# Nanobody variants against a Plasmodiidae Roadblock/LC7 protein

The target is a putative Roadblock/LC7 domain-containing protein from Plasmodiidae.

Target sequence: MAGSSSEISESLNGWMNNNSSIVSYVLINADGIPLKYNEDVTYEHAVKQASLFSDLLTKTKKCVKELLPQENEFISNLRIRTKKETEYILCNHGDYSLITHQNCKDMQHKKKKIKT

Starting nanobody: EVQLVESGGGVVQPGGSLRLSCAASGFTLDHEMMYWYRQAAGIERELIASIFLEVLIRYVDSVKGRFTISRDNSENTMYLQMNSLRAEDTGLYYCAKGTNIGGFPAPSADDIDYWGQGTLVTVSS

Co-folded model of the target and the binder:
Amino acid sequence: MAGSSSEISESLNGWMNNNSSIVSYVLINADGIPLKYNEDVTYEHAVKQASLFSDLLTKTKKCVKELLPQENEFISNLRIRTKKETEYILCNHGDYSLITHQNCKDMQHKKKKIKT
Amino acid sequence: EVQLVESGGGVVQPGGSLRLSCAASGFTLDHEMMYWYRQAAGIERELIASIFLEVLIRYVDSVKGRFTISRDNSENTMYLQMNSLRAEDTGLYYCAKGTNIGGFPAPSADDIDYWGQGTLVTVSS
Repeated sequence: MAGSSSEISESLNGWMNNNSSIVSYVLINADGIPLKYNEDVTYEHAVKQASLFSDLLTKTKKCVKELLPQENEFISNLRIRTKKETEYILCNHGDYSLITHQNCKDMQHKKKKIKT
Repeated sequence: EVQLVESGGGVVQPGGSLRLSCAASGFTLDHEMMYWYRQAAGIERELIASIFLEVLIRYVDSVKGRFTISRDNSENTMYLQMNSLRAEDTGLYYCAKGTNIGGFPAPSADDIDYWGQGTLVTVSS
């Protein structure tokens, strides 16, 4: 692992700058501790997200394992779309999870295909 | 303006090694989700490796332990080190850039913004 704490922050902020739909992020470690979050997120909100999504991820992994017992590796990506056209995405791999909060209102509308 | 250029492909014997490069222009590579794919003749492109934030790295089972994805911020370049190559690794290798975190680490076609043109890897005795 070559990334430093400040390099990870620069990459996350650069990613947010290139993706205007991203409202906030929280990066957590395997123990559910927030390591990085954008300046608009308070520590208290970061801890709340980390705790709630870590618990949900654990339960989701158990559920998926029971449904697909022959899978040896899972790609852990949990997406929750709300009625307010926002979503939370939890990407977990190895010792880290990234929680992303996105605003879906500003996303480009998919054009309908004309039947031919 | 956005371009991805792969290089480093070639002919190698089984058990050999190659290092592929993906030079990016028009964006900062380590701010984005990046992927390596390969395509053997007559089949669809296969995702083989994914990287974001240097700490979120995933390999498919068929290459795990043999291939290593990395990047160099100063050169805006991503690499794929391929060791212990097998005949089954023969194919056209592409790098790709994704925007949607919801697709990482296993994106759908709609999650890929840009593809490179590919570099050919041939593993033959």

Every structure and binding effect described here is predicted by computation rather than measured.

## CDR2 between helix and sheet

The first step is L53R, with each chain numbered sequentially. In the nanobody's CDR2, L53 rests against the target's helical residues S11 and L12. The variant ranks far lower, and the starting sequence remains the working design. No reliable pose emerges, but a long, charged arginine is probably a poor replacement for a leucine that meets another leucine.

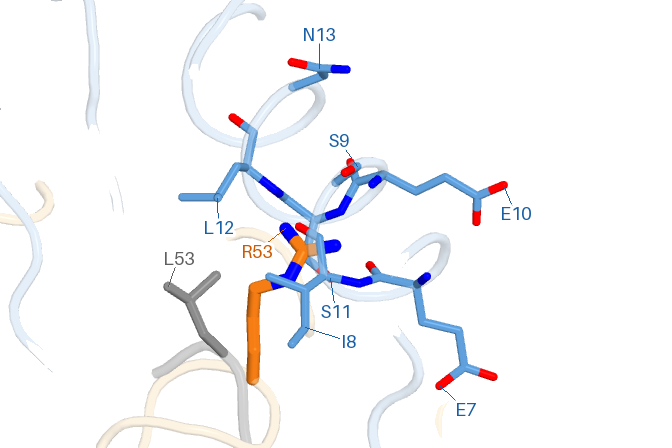
L53R is laid onto the earlier pose beside target S11 and L12, with the old side chain gray, the new one orange and target residues blue. Dashes in these pictures mark polar contacts in a single prediction; the discussion ignores those that don't recur across predictions.

L56K changes another CDR2 leucine, which lies against the ring of target Y96 on a strand. The mutation is predicted to be very damaging and is dropped. The nanobody can no longer be placed with confidence; the likely cost is taking water away from a lysine charge at a nonpolar contact.

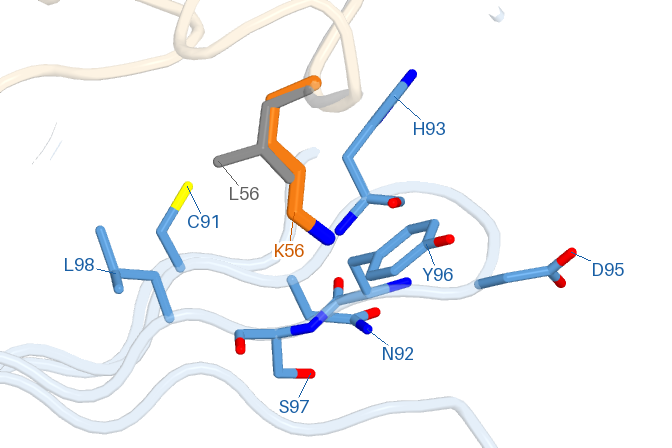
L56K is overlaid on the earlier pose near target H93, Y96 and L98.

## CDR1 along the helix

H31V/E32L alters two CDR1 neighbours: H31 leans on target S11 and G14, and E32 hydrogen-bonds to target N18. The pair is far inferior by the score and is not kept. There is no trustworthy pose to inspect. Leucine's side chain cannot make the glutamate's hydrogen bond, and valine has less reach than histidine, so either could be responsible.

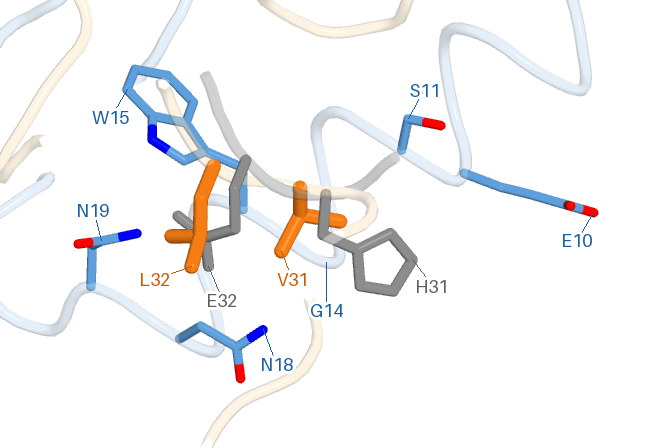
H31V/E32L is shown with target S11, G14, W15 and N18.

D30G removes the side chain from a CDR1 residue that makes a backbone hydrogen bond with target S11. The modelled interaction gets stronger, and this becomes the working design. The S11 bond survives, while contacts shift in other loops: binder G102 gains a backbone hydrogen bond to target R79, binder P105 settles against target H93, and binder I57 loses its backbone bond to that histidine. Glycine's flexibility may let the nanobody seat itself a little differently.

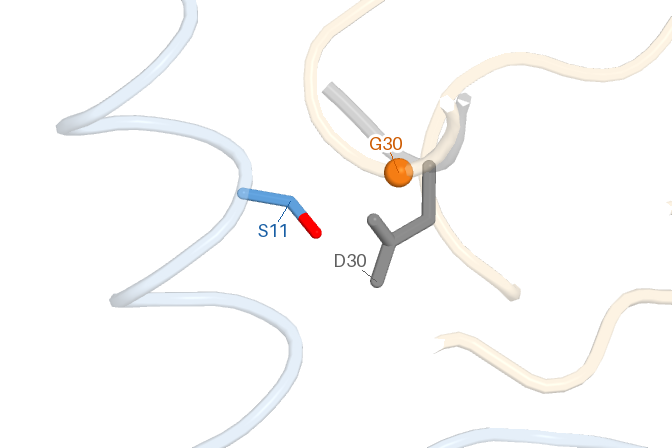
D30G is shown beside target S11.

## CDR2 and CDR3 facing the strands

E54G/R58L replaces two charged CDR2 residues. E54, near the like-charged target E7 in the starting model, has no consistent partner in the working design, and R58 lies against target H93. This variant ranks higher, and both mutations are carried forward. G54 also lacks a steady contact, L58 keeps the one with H93, and binder V55 now reaches target I8. A more pliable loop or reduced repulsion could explain the gain, though the two mutations cannot be separated.

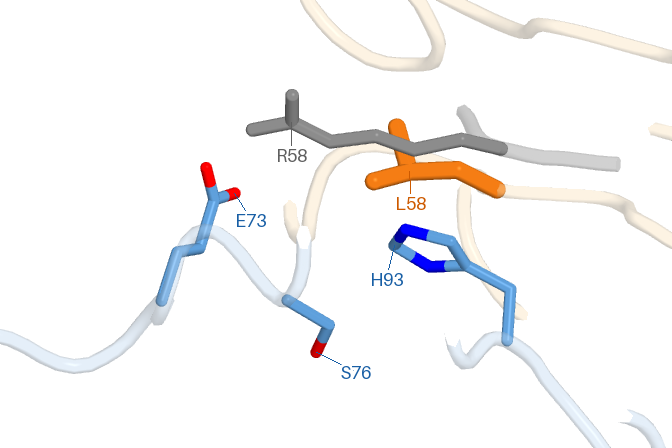
R58L is shown among target E73, S76 and H93.

In V55G/G102S, the valine being replaced bridges target I8 and Y96, and the CDR3 glycine makes backbone hydrogen bonds with target N77 and R79. The modelled interaction gets much weaker, so the working design stands. G55 only grazes target M1, A2 and Y96, and S102 keeps just the N77 bond. Losing the nonpolar bridge between helix and strand is a plausible cause, although the missing R79 bond may contribute.

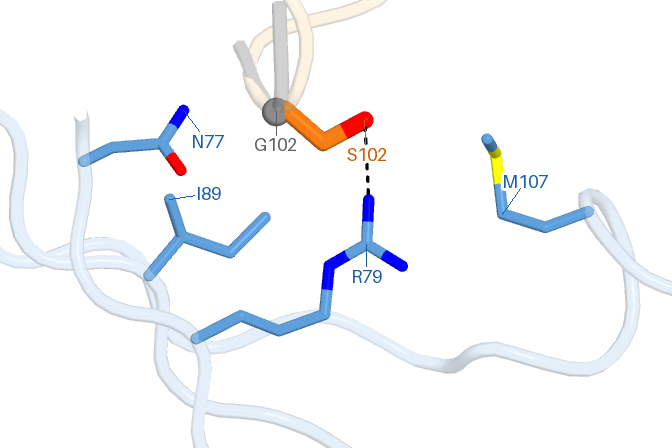
G102S is shown with target N77, R79 and I89.

L58Q puts a polar amide where the binder's leucine meets target H93. It is predicted to be tolerated, with about the same rank, and leucine stays. Glutamine makes only glancing contact with the histidine, which suggests that close packing here contributes little.

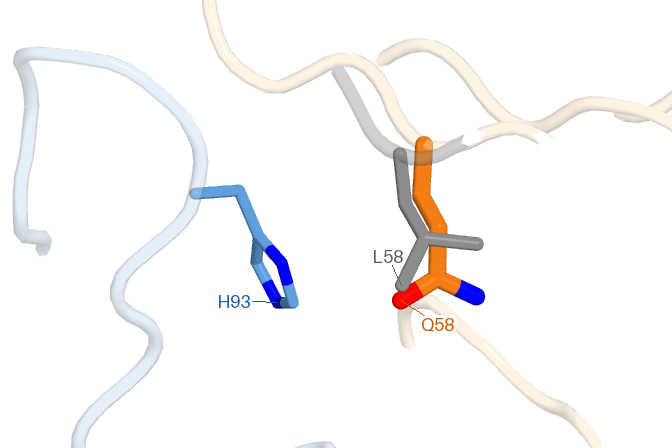
L58Q is shown next to target H93.

## Contacts across the three loops

The next step is L56Y/T99P/Y114M. Binder L56 sits on target Y96 and L98; in CDR3, T99 brushes target N19 and Y114 has no regular partner. The combination ranks far lower and is set aside. Its pose is too uncertain to read. Tyrosine may crowd the leucine's site, or proline may distort CDR3.

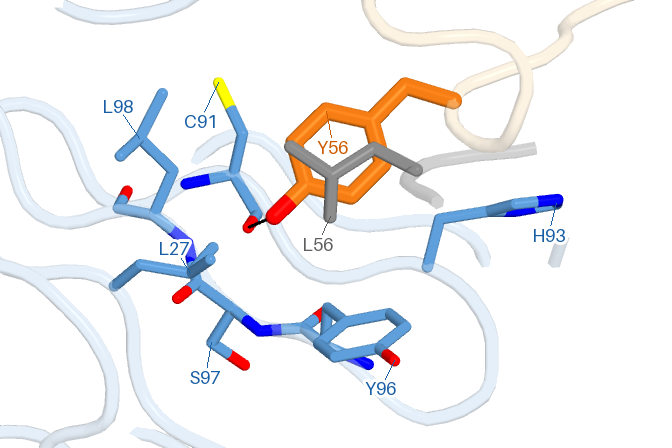
L56Y is shown with target L27, H93, Y96 and L98.

H31K/P105S/D110W touches three separate contacts: binder H31 on target G14, binder P105 on target H93, and a salt bridge from binder D110 to target K112. Together the mutations are predicted to be severely damaging, and none is retained. No dependable complex results. Tryptophan cannot preserve the salt bridge, but with two packing residues also changed, that loss cannot take the blame alone.

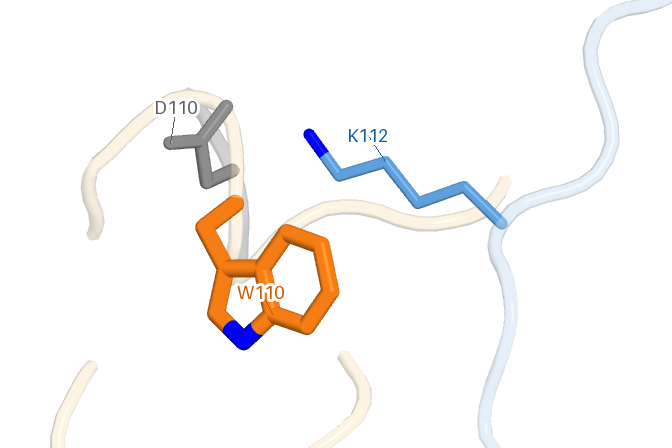
D110W is superimposed on the earlier pose beside target K112.

H31F/L53Y/L56Y places large aromatic rings where H31 meets target G14, L53 meets target S11 and L12, and L56 meets target Y96 and L98. By the score this is greatly inferior, and the working design is unchanged. The binding arrangement is left unresolved. One reasonable reading is that the leucine sites lack room for rigid rings bearing hydroxyl groups.

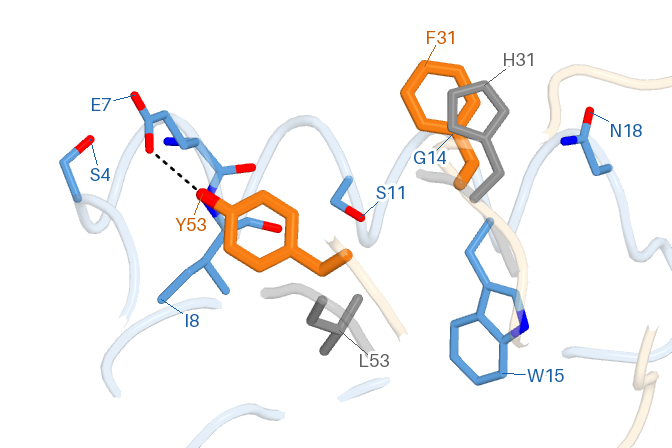
H31F and L53Y are shown along target I8, S11, G14 and W15.

## Around target Y96 and W15, with CDR3 alongside

V55P/G103A/Y114F changes the binder valine between target I8 and Y96, a glycine that skims target N77 and R79, and a tyrosine without steady contact. The variant ranks lower and is not adopted. P55 holds on to Y96 but loses I8, while A103 and F114 have no lasting partners. The broken bridge is again a suspect, though both proline and alanine also restrict the backbone.

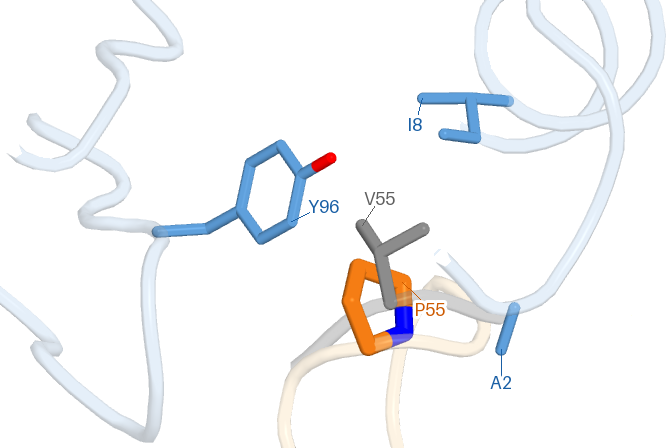
V55P is shown with target A2, I8 and Y96.

L56I/D113E exchanges the leucine on target Y96 and L98 for its isomer and lengthens a CDR3 aspartate that has no stable contact. The modelled interaction gets weaker, and the pair is discarded. I56 only lightly touches target L27, H93, Y96 and L98, and E113 finds no partner. Isoleucine is similarly hydrophobic but branches nearer the backbone, so shape probably matters at this site.

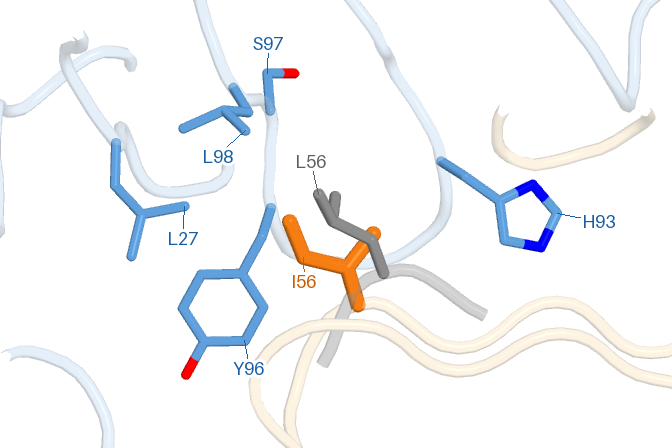
L56I is shown among target L27, H93, Y96 and L98.

With G30P/F52P/Y114L, the residues at stake are G30, backbone-bonded to target S11; F52, whose ring lies against target W15 and L98; and the unengaged Y114. The result is far inferior by the score and goes no further. P30 retains the S11 bond, but neither P52 nor L114 holds a target contact. Binder M33 and L53 pick up target W15, binder L56 trades target L98 for C91, and binder P105 leaves target H93. This looks like an inadequate rearrangement around the hole left by the ring, though either proline could also strain its loop.

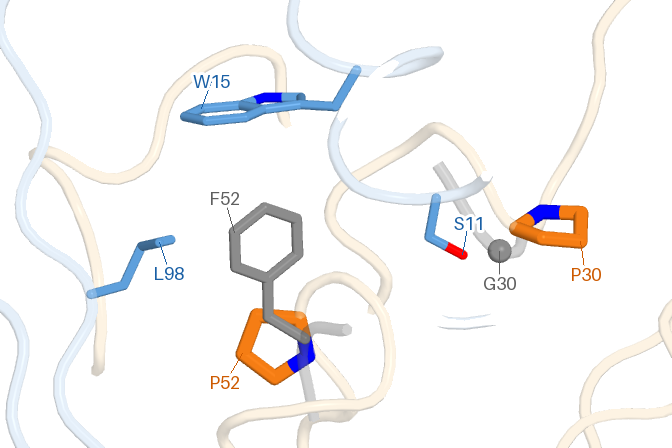
G30P and F52P are shown with target S11, W15 and L98.

G103Q/I112L/D113L lies entirely in CDR3, where G103 just reaches target N77 and R79 and the other two residues make no persistent contact. The rank is essentially unchanged, so the working design is kept. Q103 touches the same pair just as faintly, the leucines stay uninvolved, and binder I101 loses its contact with target T100. The three mutated positions appear peripheral.

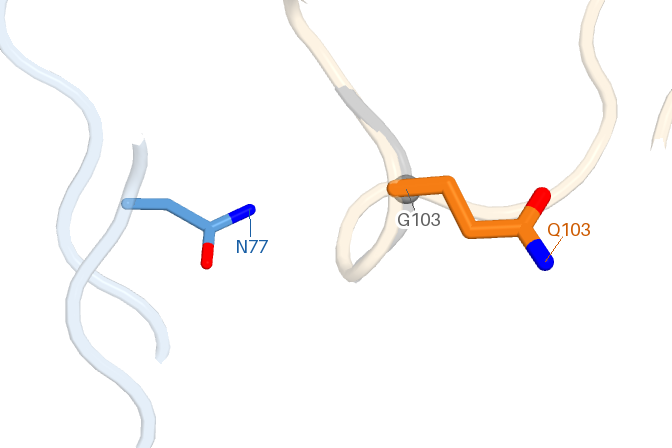
G103Q is shown near target N77.

V55A/L58H/G103F shortens the valine on target I8 and Y96, replaces the leucine on target H93, and adds a ring to the glycine grazing target N77 and R79. The modelled interaction becomes far weaker, and the set is dropped. A55 contacts only Y96, H58 still lies on H93, and F103 scarcely meets N77; binder I57 regains its backbone bond to target H93. All three replacements of V55 give up target I8 and rank lower, which points to that contact, although none is tested alone.

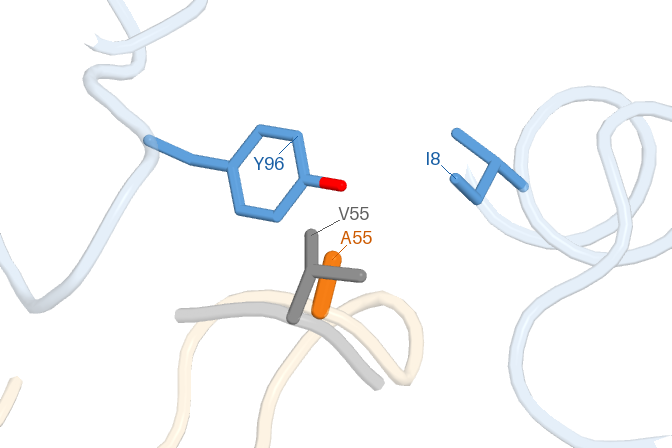
V55A is shown with target I8 and Y96.

F52Y adds a single hydroxyl to the binder ring that rests on target W15 and L98. It is predicted to be highly damaging, and phenylalanine stays. The model offers no convincing pose, but the size of the effect suggests a snug, nonpolar site with no space or hydrogen-bond partner for the hydroxyl.

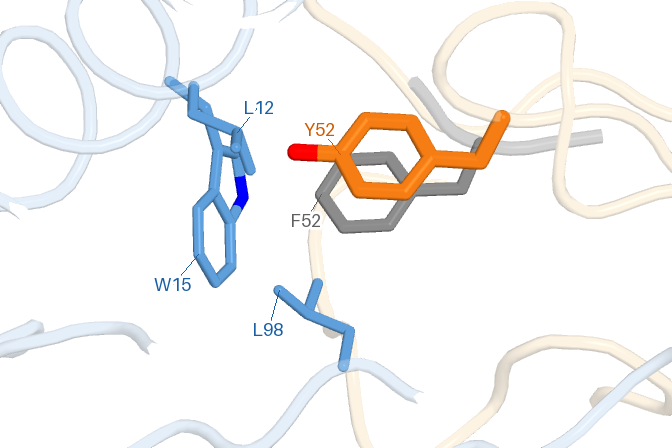
F52Y is shown with target L12, W15 and L98.

## CDR3 near target N77 and R79

T99N/N100D/G102S changes three CDR3 residues: T99 lightly touches target N19, N100 lies against target M107, and G102 makes backbone hydrogen bonds with target N77 and R79. The variant is superior by the score and becomes the working design. N99 still only brushes N19. D100 hydrogen-bonds to target Q102, although it sits near the like-charged target E87. S102 keeps the backbone bond to N77, hydrogen-bonds to R79 and fits against target I89.

The added contacts plausibly outweigh the repulsion, but no single mutation can be credited. G102S also appears in the much lower-ranked V55G/G102S, so either the valine's loss drives that result or the serine's effect depends on its neighbours.

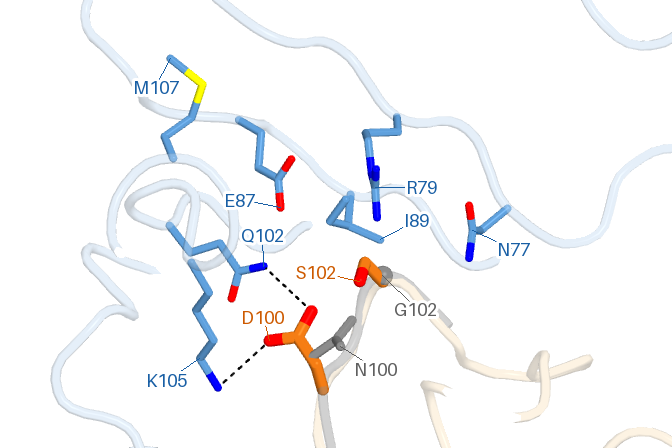
G102S and N100D are shown with target N77, R79, E87, I89 and Q102.

## The interface as a whole

The best design of the series carries D30G/E54G/R58L/T99N/N100D/G102S. It ranks far higher than the start, and its interface is predicted with moderate confidence.

Final nanobody: EVQLVESGGGVVQPGGSLRLSCAASGFTLGHEMMYWYRQAAGIERELIASIFLGVLILYVDSVKGRFTISRDNSENTMYLQMNSLRAEDTGLYYCAKGNDISGFPAPSADDIDYWGQGTLVTVSS

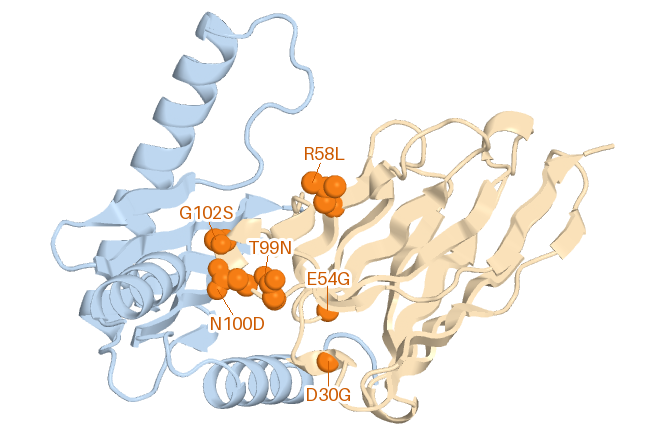
The final complex is shown with the target pale blue, the binder pale orange and side chains that differ from the start as orange spheres.

The predictions favor a closely fitted nonpolar CDR2 spanning the target's helix and sheet: F52 on target W15 and L98, L53 on target S11 and L12, V55 between target I8 and Y96, and L56 on target Y96 and L98. Single mutations argue against a hydroxyl on the ring at 52 and against long, positively charged side chains at 53 or 56. Combined mutations suggest, less directly, avoiding proline at 52, tyrosine at 53 or 56, isoleucine at 56, and glycine, alanine or proline at 55.

In CDR3, the favored arrangement has hydrophobic I101 against target W15, I89, C91 and T100, flanked by short polar residues: D100 bonds to target Q102, and S102 to target N77 and R79. Binder F104 adds a backbone bond to target N77, and binder P105 covers target S76 and H93.

Along the helix, the predictions prefer glycine to aspartate at binder position 30, where a backbone bond holds target S11. Framework R71 bonds to the same serine, while binder H31 bonds to target E10 and rests on G14. Every variant replacing H31 ranks far lower, always with other mutations, so keeping it is the cautious choice. Uncharged residues at binder positions 54 and 58 are favored as a pair. There is some modelled latitude at 58, 103, 112 and 113, and very little among the replacements tried in the nonpolar core of CDR2.